Designing an antibody Fv against a Roadblock/LAMTOR2 domain

We start with an antibody Fv that rests both its chains on a bacterial Roadblock/LAMTOR2 domain-containing protein. All structures and effects on binding here come from a prediction model, not from experiments.

The starting design: VH: EVKLLESGGGLVKPGGSLKLSCTASGIKLEFFETSWVRQIPEKRLEWVASIQNNGKIFYPDSVAGRFTISRDNVRNILYLQMSSLRSEDTALYYCARGFRLSYWGQGTLVTVSS VL: DIVMTQAAFSNPVTLGTSASISCRSTKSVKEDDLGSSFYWYLQKPGQSPQLLIYQITNRFSGVPNRFSSSGSGTDFTLRISRVEAEDVGVYYCAQQEGHPYTFGGGTKLEIK

The target: MMVERLRELQASSPDIEASAIVSVDGLTIASALPQGVEEDRVSAMSAAMLSLGERIANELGRGSLDQVYIKGEKGYVVLMSVGEEAVLTALAREQAKLGLLFLDMRRAAEDLTKMI

Predicted complex (target, then binder):
Amino acid sequence: MMVERLRELQASSPDIEASAIVSVDGLTIASALPQGVEEDRVSAMSAAMLSLGERIANELGRGSLDQVYIKGEKGYVVLMSVGEEAVLTALAREQAKLGLLFLDMRRAAEDLTKMI
Amino acid sequence: EVKLLESGGGLVKPGGSLKLSCTASGIKLEFFETSWVRQIPEKRLEWVASIQNNGKIFYPDSVAGRFTISRDNVRNILYLQMSSLRSEDTALYYCARGFRLSYWGQGTLVTVSS
Amino acid sequence: DIVMTQAAFSNPVTLGTSASISCRSTKSVKEDDLGSSFYWYLQKPGQSPQLLIYQITNRFSGVPNRFSSSGSGTDFTLRISRVEAEDVGVYYCAQQEGHPYTFGGGTKLEIK
Repeated sequence: MMVERLRELQASSPDIEASAIVSVDGLTIASALPQGVEEDRVSAMSAAMLSLGERIANELGRGSLDQVYIKGEKGYVVLMSVGEEAVLTALAREQAKLGLLFLDMRRAAEDLTKMI
Repeated sequence: EVKLLESGGGLVKPGGSLKLSCTASGIKLEFFETSWVRQIPEKRLEWVASIQNNGKIFYPDSVAGRFTISRDNVRNILYLQMSSLRSEDTALYYCARGFRLSYWGQGTLVTVSS
Repeated sequence: DIVMTQAAFSNPVTLGTSASISCRSTKSVKEDDLGSSFYWYLQKPGQSPQLLIYQITNRFSGVPNRFSSSGSGTDFTLRISRVEAEDVGVYYCAQQEGHPYTFGGGTKLEIK
């Protein structure tokens, strides 16, 4: 179950506050979001980040997009591809260790790719 | 590996009805947009219906009111119910998966002729 | 509806040389959705269409890097370097900015 896998990600990586898997057209496939976080808004923003990130990577000769992260004062938003048409998005606390965050998310993305 | 297999095509007279099926494996239709696209052999491709993972449905004016797309998430089958068929509906009908139409079936031929 | 226009045939090319295929739309594709909804598909003889390029420039998985695509606004070009016999087929451009999705009429790649 994809929602269960998202909850496992958040349980094993306590700096991850929320996660979702989103289709590239901005529609939610599954989510584990705290109260007050609008699912549709997270999904639309995930698709926008993917679209712009893919364009930048291709236009600047960086190849296929692998991941995107945004660091703000209150933490991170991280996106990784799930197959060809979906993405895993996570919100992480500012104290997150980026190396561990990326590793945990990549393992989750690999598992989620098998479920879609 | 994603596989899509269309069926249900055949010969039908103008004004008749036909129901197409697309059986999917290697992917669950409930999570992605799936579409029907038709092609007159060696000619143009024309989109004819889509259903999104959230259940929203879209048709072009050329088939609106005559075609109905639906999805059985348990059996993982996409359907196209066609009615009031016309000769210009004669085509090879593909199902195609995803917003990017990344995977296509082999098509099922619908012939509308007297 | 956005009409996508392609010439029915490419200029014939010799194997190992480059080919270009053009597509023009009646309305600028994308811009409002922070992304591009422009695609290229290849239909090899006797086969279903297959996705080559999405979002104007991005190669789909498994597509060789000798395929490239560029363009903006209403004018788009697919380029094939070092054309091989397996590249023979009909190339369709498409836009999916919103419904209805529309396809070009297809350009047949010819080899001398």

Numbering is sequential along each chain. Heavy-chain F31, F32, Q52, N53 and F99 cover a patch of target strands and loops around D25 and I29. Heavy-chain R97 and R100 form salt bridges with target E85 and E54, respectively. Light-chain Y54 and Q55 hydrogen bond to a target helix at E54 and S51.

1. We begin in heavy-chain CDR-H1 with F to Y at position 31, where the ring lies against target M2 and I29. The change is computed to be neutral, so the starting design remains the current lead. Tyrosine keeps those contacts and also reaches target I116, but its hydroxyl seems to add little.

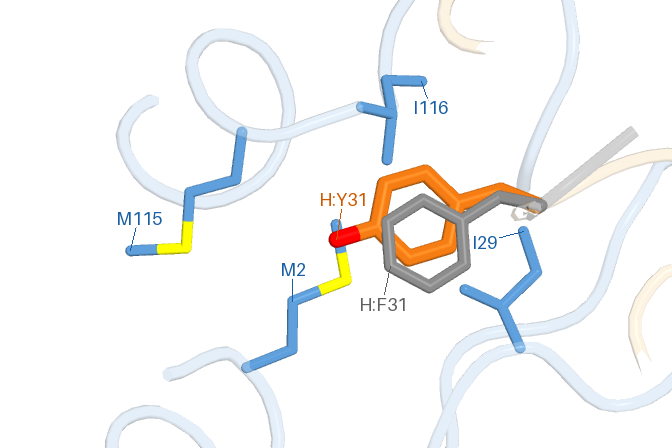
Heavy-chain F to Y at position 31, with the old side chain gray, the new one orange, and target M2, I29, M115 and I116 blue. In every panel, a dashed line is a polar contact in that particular model; the text goes by what most predictions agree on, which may be fewer bonds.

2. In heavy-chain CDR-H3, R to N at position 100 replaces the arginine that leans on target V24 and pairs with target E54. This variant is a far poorer predicted binder. It cannot be placed reliably on the target, so its contacts are unknown. Asparagine presumably lacks the reach and charge this site calls for.

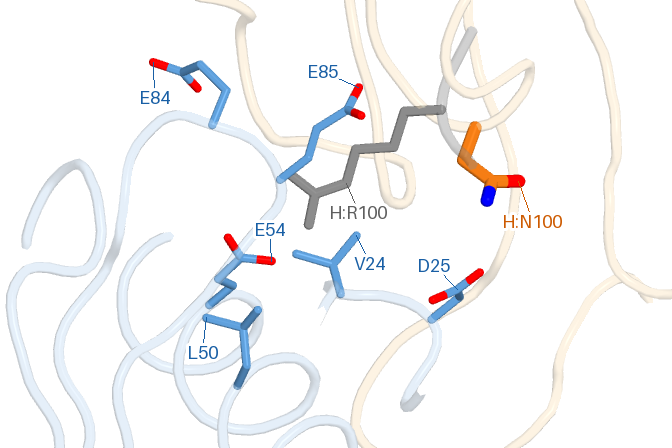
Heavy-chain R to N at position 100, overlaid on the earlier pose near target V24, E54 and E85.

3. Now take Y to R at position 54 of the light-chain framework, where tyrosine touches and hydrogen bonds to target E54. Predicted binding is essentially unchanged, and the current lead stays. Arginine forms a salt bridge with the same glutamate, apparently an even trade.

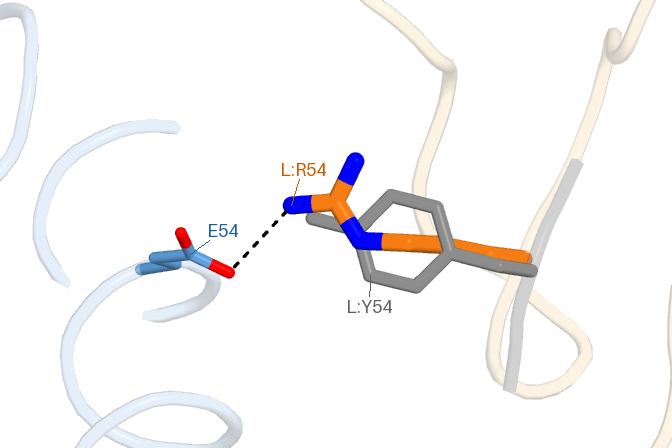
Light-chain Y to R at position 54 beside target E54, with the old binder overlaid on the new pose.

4. Light-chain CDR-L2 receives N to V at position 58, where asparagine only grazes target E54. The change is computed to be favorable, and this variant becomes the current lead. Valine rests on target R55, probably against the nonpolar stretch of that side chain. Elsewhere, heavy-chain F32 reaches target A86, heavy-chain Y103 hydrogen bonds to target E84, and light-chain L34 meets target D25.

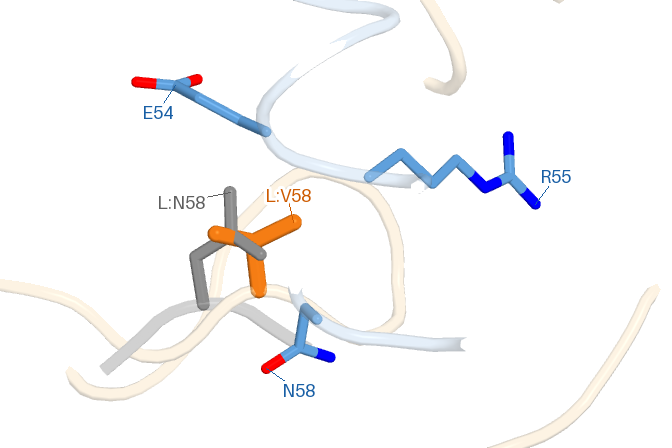
Light-chain N to V at position 58, with target E54, R55 and N58.

5. This variant pairs heavy-chain F to Y at position 31 with light-chain S to A at position 36, in CDR-L1. The phenylalanine now touches target M2, I29 and I116, and the serine hydrogen bonds to target R55. We get a better predicted binder, and both changes carry forward. Tyrosine keeps the same neighbors, alanine makes no lasting contact, and heavy-chain F99 gains target V24. The loops may settle more snugly, but neither change is tested alone on this background.

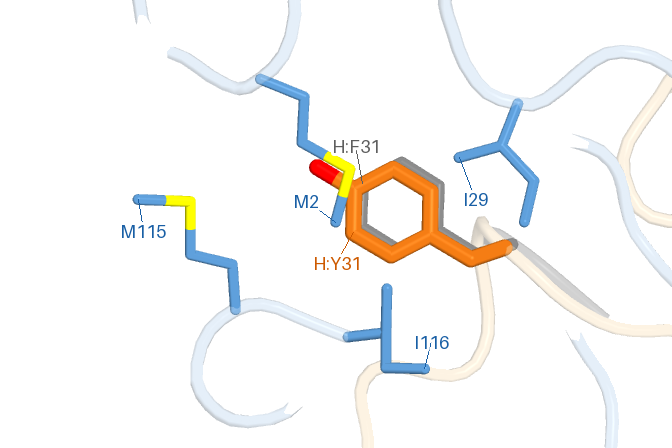
Heavy-chain F to Y at position 31, with target M2, I29, M115 and I116.

6. Next door, heavy-chain F to Y at position 32 alters a ring nestled among target S23, I29, E85, A86 and I116. The result is a poorer predicted binder. Tyrosine retains only target I116, and heavy-chain F99 loses target V24. There is probably little room here for an added polar group.

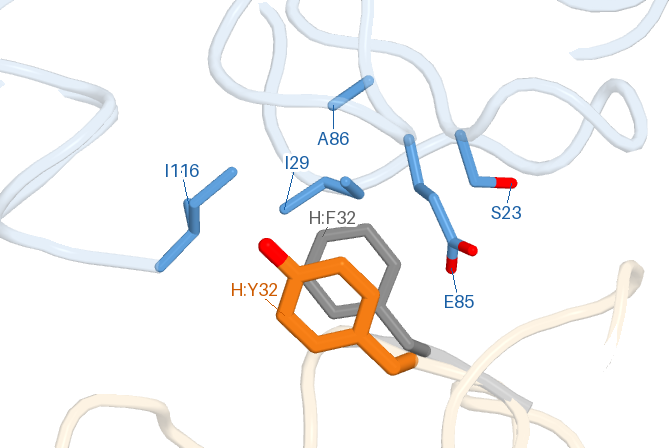
Heavy-chain F to Y at position 32, with target S23, I29, E85, A86 and I116.

7. Consider light-chain T to Y at position 57, in CDR-L2. Threonine hydrogen bonds to target R55 and E59, and through its backbone to target N58. The computed effect is neutral, so threonine stays. Tyrosine preserves the backbone bond and lies against target R55 and E59, suggesting that packing offsets the lost side-chain bonds.

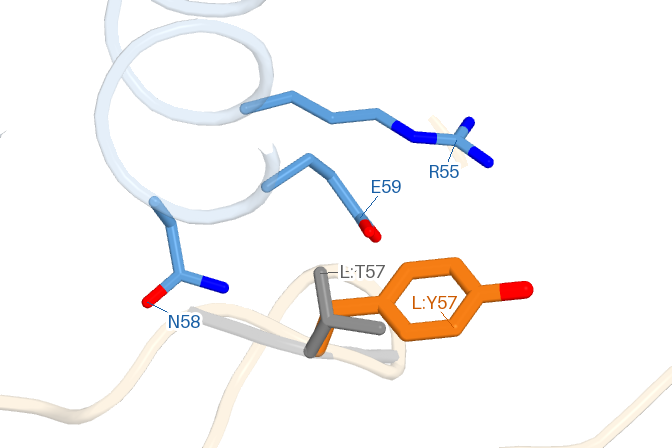
Light-chain T to Y at position 57, with target R55, N58 and E59.

8. Heavy-chain CDR-H3 takes G to S at position 98 and S to T at position 102. The glycine brushes target E85, and the serine hydrogen bonds to it. The pair is computed to be strongly unfavorable. That bond disappears, and packing is lost at heavy-chain F32 and R100 and light-chain Y54, although heavy-chain K28 gains some on target I116. Extra bulk at either position may distort the loop.

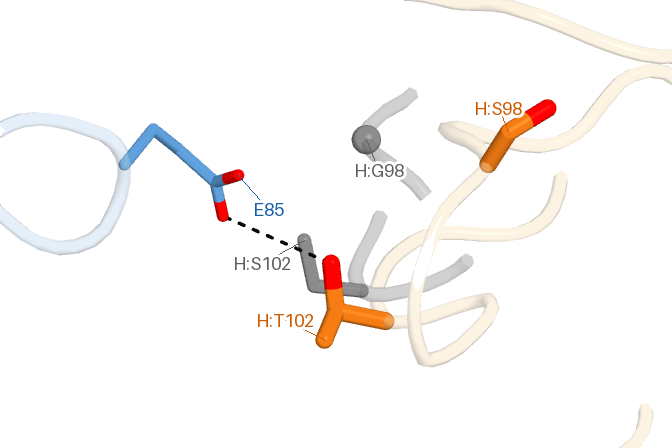
Heavy-chain G to S at position 98 and S to T at position 102, with target E85.

9. Here heavy-chain Y to F at position 31 accompanies light-chain P to H at position 100, in CDR-L3. The tyrosine sits on target M2, I29 and I116, while the proline has no consistent target partner. This is neither a better nor a poorer predicted binder, and neither change is kept. Phenylalanine covers the same patch and histidine finds no stable partner, so either ring seems to serve at position 31.

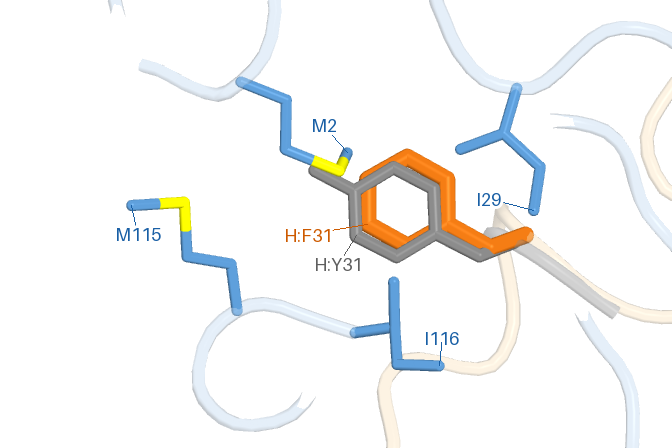
Heavy-chain Y to F at position 31, with target M2, I29, M115 and I116.

10. Back in heavy-chain CDR-H3, we have F to I at position 99 and S to F at position 102. The original phenylalanine covers target V24 and D25, and the serine bonds to target E85. Together they give a much poorer predicted binder. Isoleucine offers only a backbone hydrogen bond to target D25, and the new phenylalanine finds no steady contact. Those losses likely outweigh a new salt bridge from heavy-chain R97 to target D25.

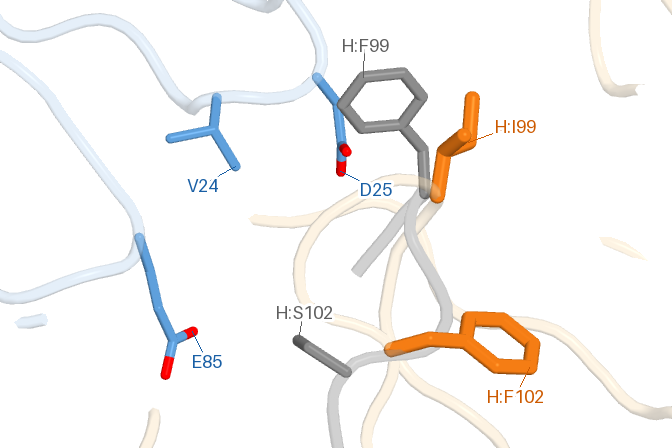
Heavy-chain F to I at position 99 and S to F at position 102, with target V24, D25 and E85.

11. In the same loop, heavy-chain Y to H at position 103 replaces a hydrogen-bond partner of target E84. Predicted binding holds level, and the current lead stands. Histidine hardly reaches that glutamate, and heavy-chain R97 loses its salt bridge. A new bond from heavy-chain R100 to the backbone of target E84 may compensate.

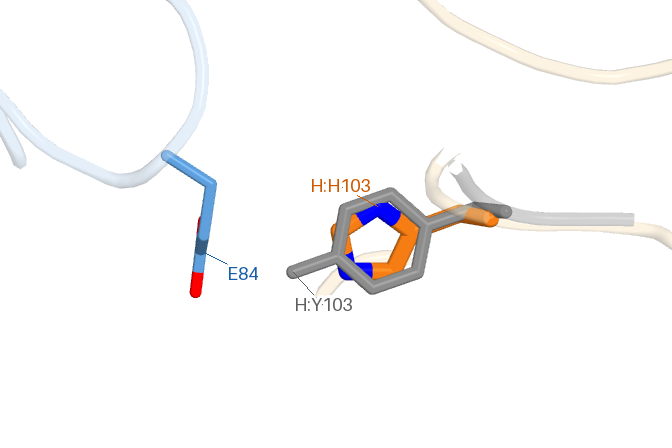
Heavy-chain Y to H at position 103, with target E84.

12. Heavy-chain Y to M at position 31 exchanges the ring that lies on target M2, I29 and I116. This is computed to be unfavorable. Methionine touches the same residues, but heavy-chain K28 loses its backbone bond to target I116, and heavy-chain F99 leaves target V24. A rigid ring may brace the region better than a flexible chain.

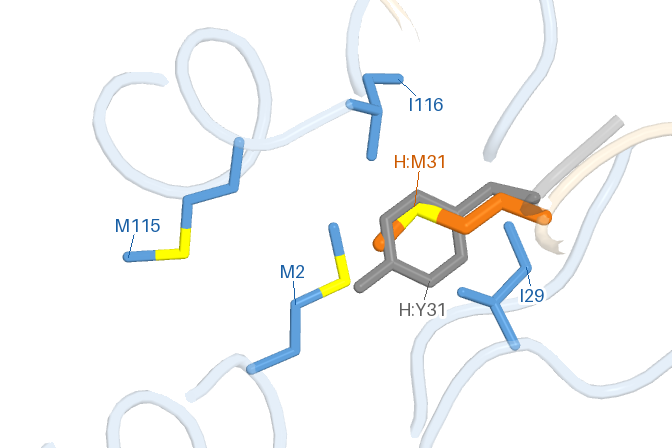
Heavy-chain Y to M at position 31, with target M2, I29, M115 and I116.

13. Now the heavy chain takes I to R at position 27, in CDR-H1, and G to R at position 98. The old residues just skim target I116 and E85, respectively. The variant is a far poorer predicted binder. With no reliable pose, contacts cannot explain why, though either large, charged side chain could disturb its loop.

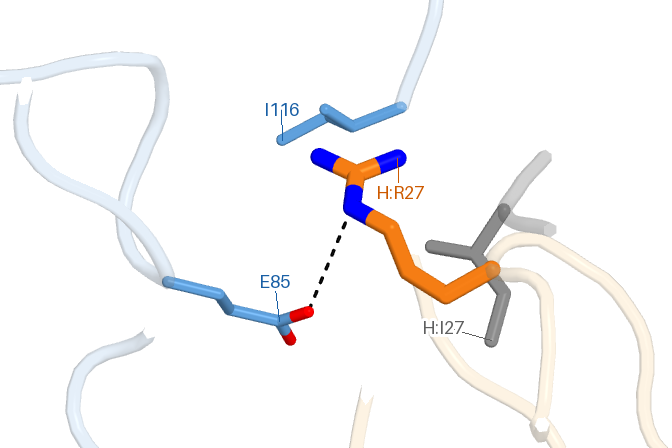
Heavy-chain I to R at position 27, with target E85 and I116.

14. In heavy-chain CDR-H2, N to S at position 54 shortens a residue in faint contact with target L27. The change is computed to be unfavorable. Serine has no persistent target contact, and so small a difference does not explain the result.

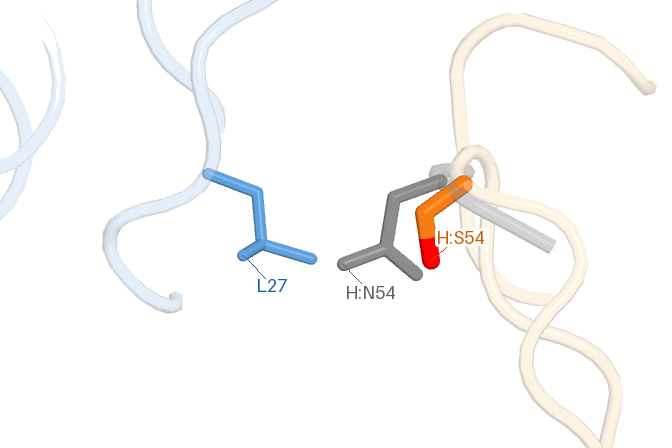
Heavy-chain N to S at position 54, with target L27.

15. Heavy-chain K to R at position 28, in CDR-H1, comes with light-chain Y to W at position 54. The lysine bonds backbone to backbone with target I116, and the tyrosine hydrogen bonds to target E54. This combination is computed to be highly unfavorable. Arginine keeps the backbone bond, but tryptophan merely touches target E54, which also loses its salt bridge to heavy-chain R100. The larger ring may disrupt that polar network, though the changes are not separated.

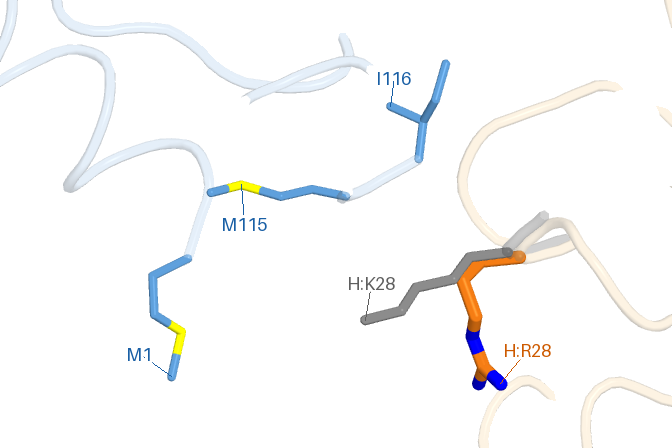
Heavy-chain K to R at position 28, with target M1, M115 and I116.

16. Heavy-chain F to L at position 32 replaces the ring among target S23, I29, E85, A86 and I116. This variant is a better predicted binder and becomes the current lead. Leucine touches only target E85 and I116. Heavy-chain I27 now rests on target I116, heavy-chain R97 trades its salt bridge for a bond to that residue's backbone, and the backbone of heavy-chain F99 bonds to target E85. Some contacts with target E84 go, but the smaller side chain seems to let neighboring residues settle closer.

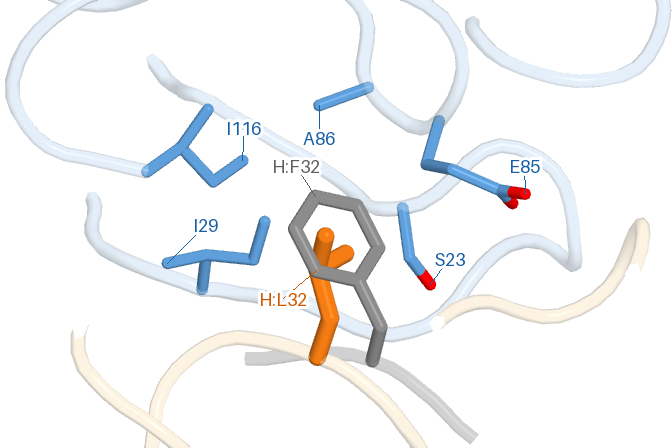
Heavy-chain F to L at position 32, with target S23, I29, E85, A86 and I116.

That variant is the best overall, and a far better predicted binder than the start. It carries heavy-chain Y31 and L32 and light-chain A36 and V58.

The final design: VH: EVKLLESGGGLVKPGGSLKLSCTASGIKLEYLETSWVRQIPEKRLEWVASIQNNGKIFYPDSVAGRFTISRDNVRNILYLQMSSLRSEDTALYYCARGFRLSYWGQGTLVTVSS VL: DIVMTQAAFSNPVTLGTSASISCRSTKSVKEDDLGASFYWYLQKPGQSPQLLIYQITVRFSGVPNRFSSSGSGTDFTLRISRVEAEDVGVYYCAQQEGHPYTFGGGTKLEIK

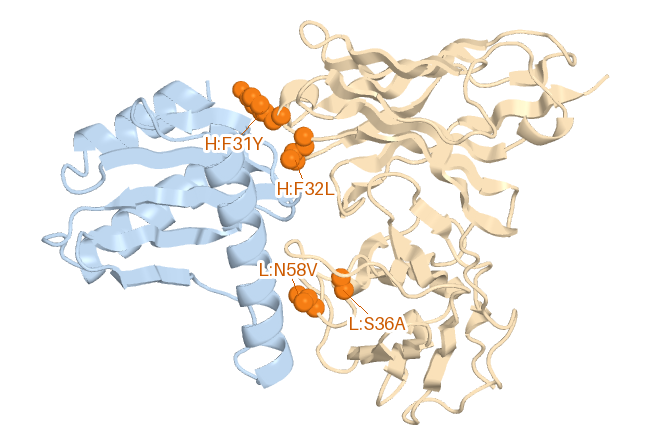
The final complex, with the target pale blue, the binder pale orange, and side chains that differ from the start as orange spheres.

So what does this target want? The predictions favor an aromatic ring at heavy-chain position 31, over target M2, I29 and I116, with a compact hydrophobic leucine beside it at position 32. In heavy-chain CDR-H3, they favor keeping F99 on target V24 and D25, R100 paired with target E54, and small G98 and S102 near target E85, though only R100 is tested alone. Along the target helix, they favor a hydrogen-bonding or positive side chain at light-chain position 54 and a small nonpolar one at light-chain position 58, against target R55.

In the heavy chain, the predictions argue against methionine at 31, tyrosine at 32, serine at 54 and asparagine at 100. On the evidence of paired changes, they also caution against added bulk at heavy-chain positions 98 and 102, and against disturbing the polar contacts around target E54.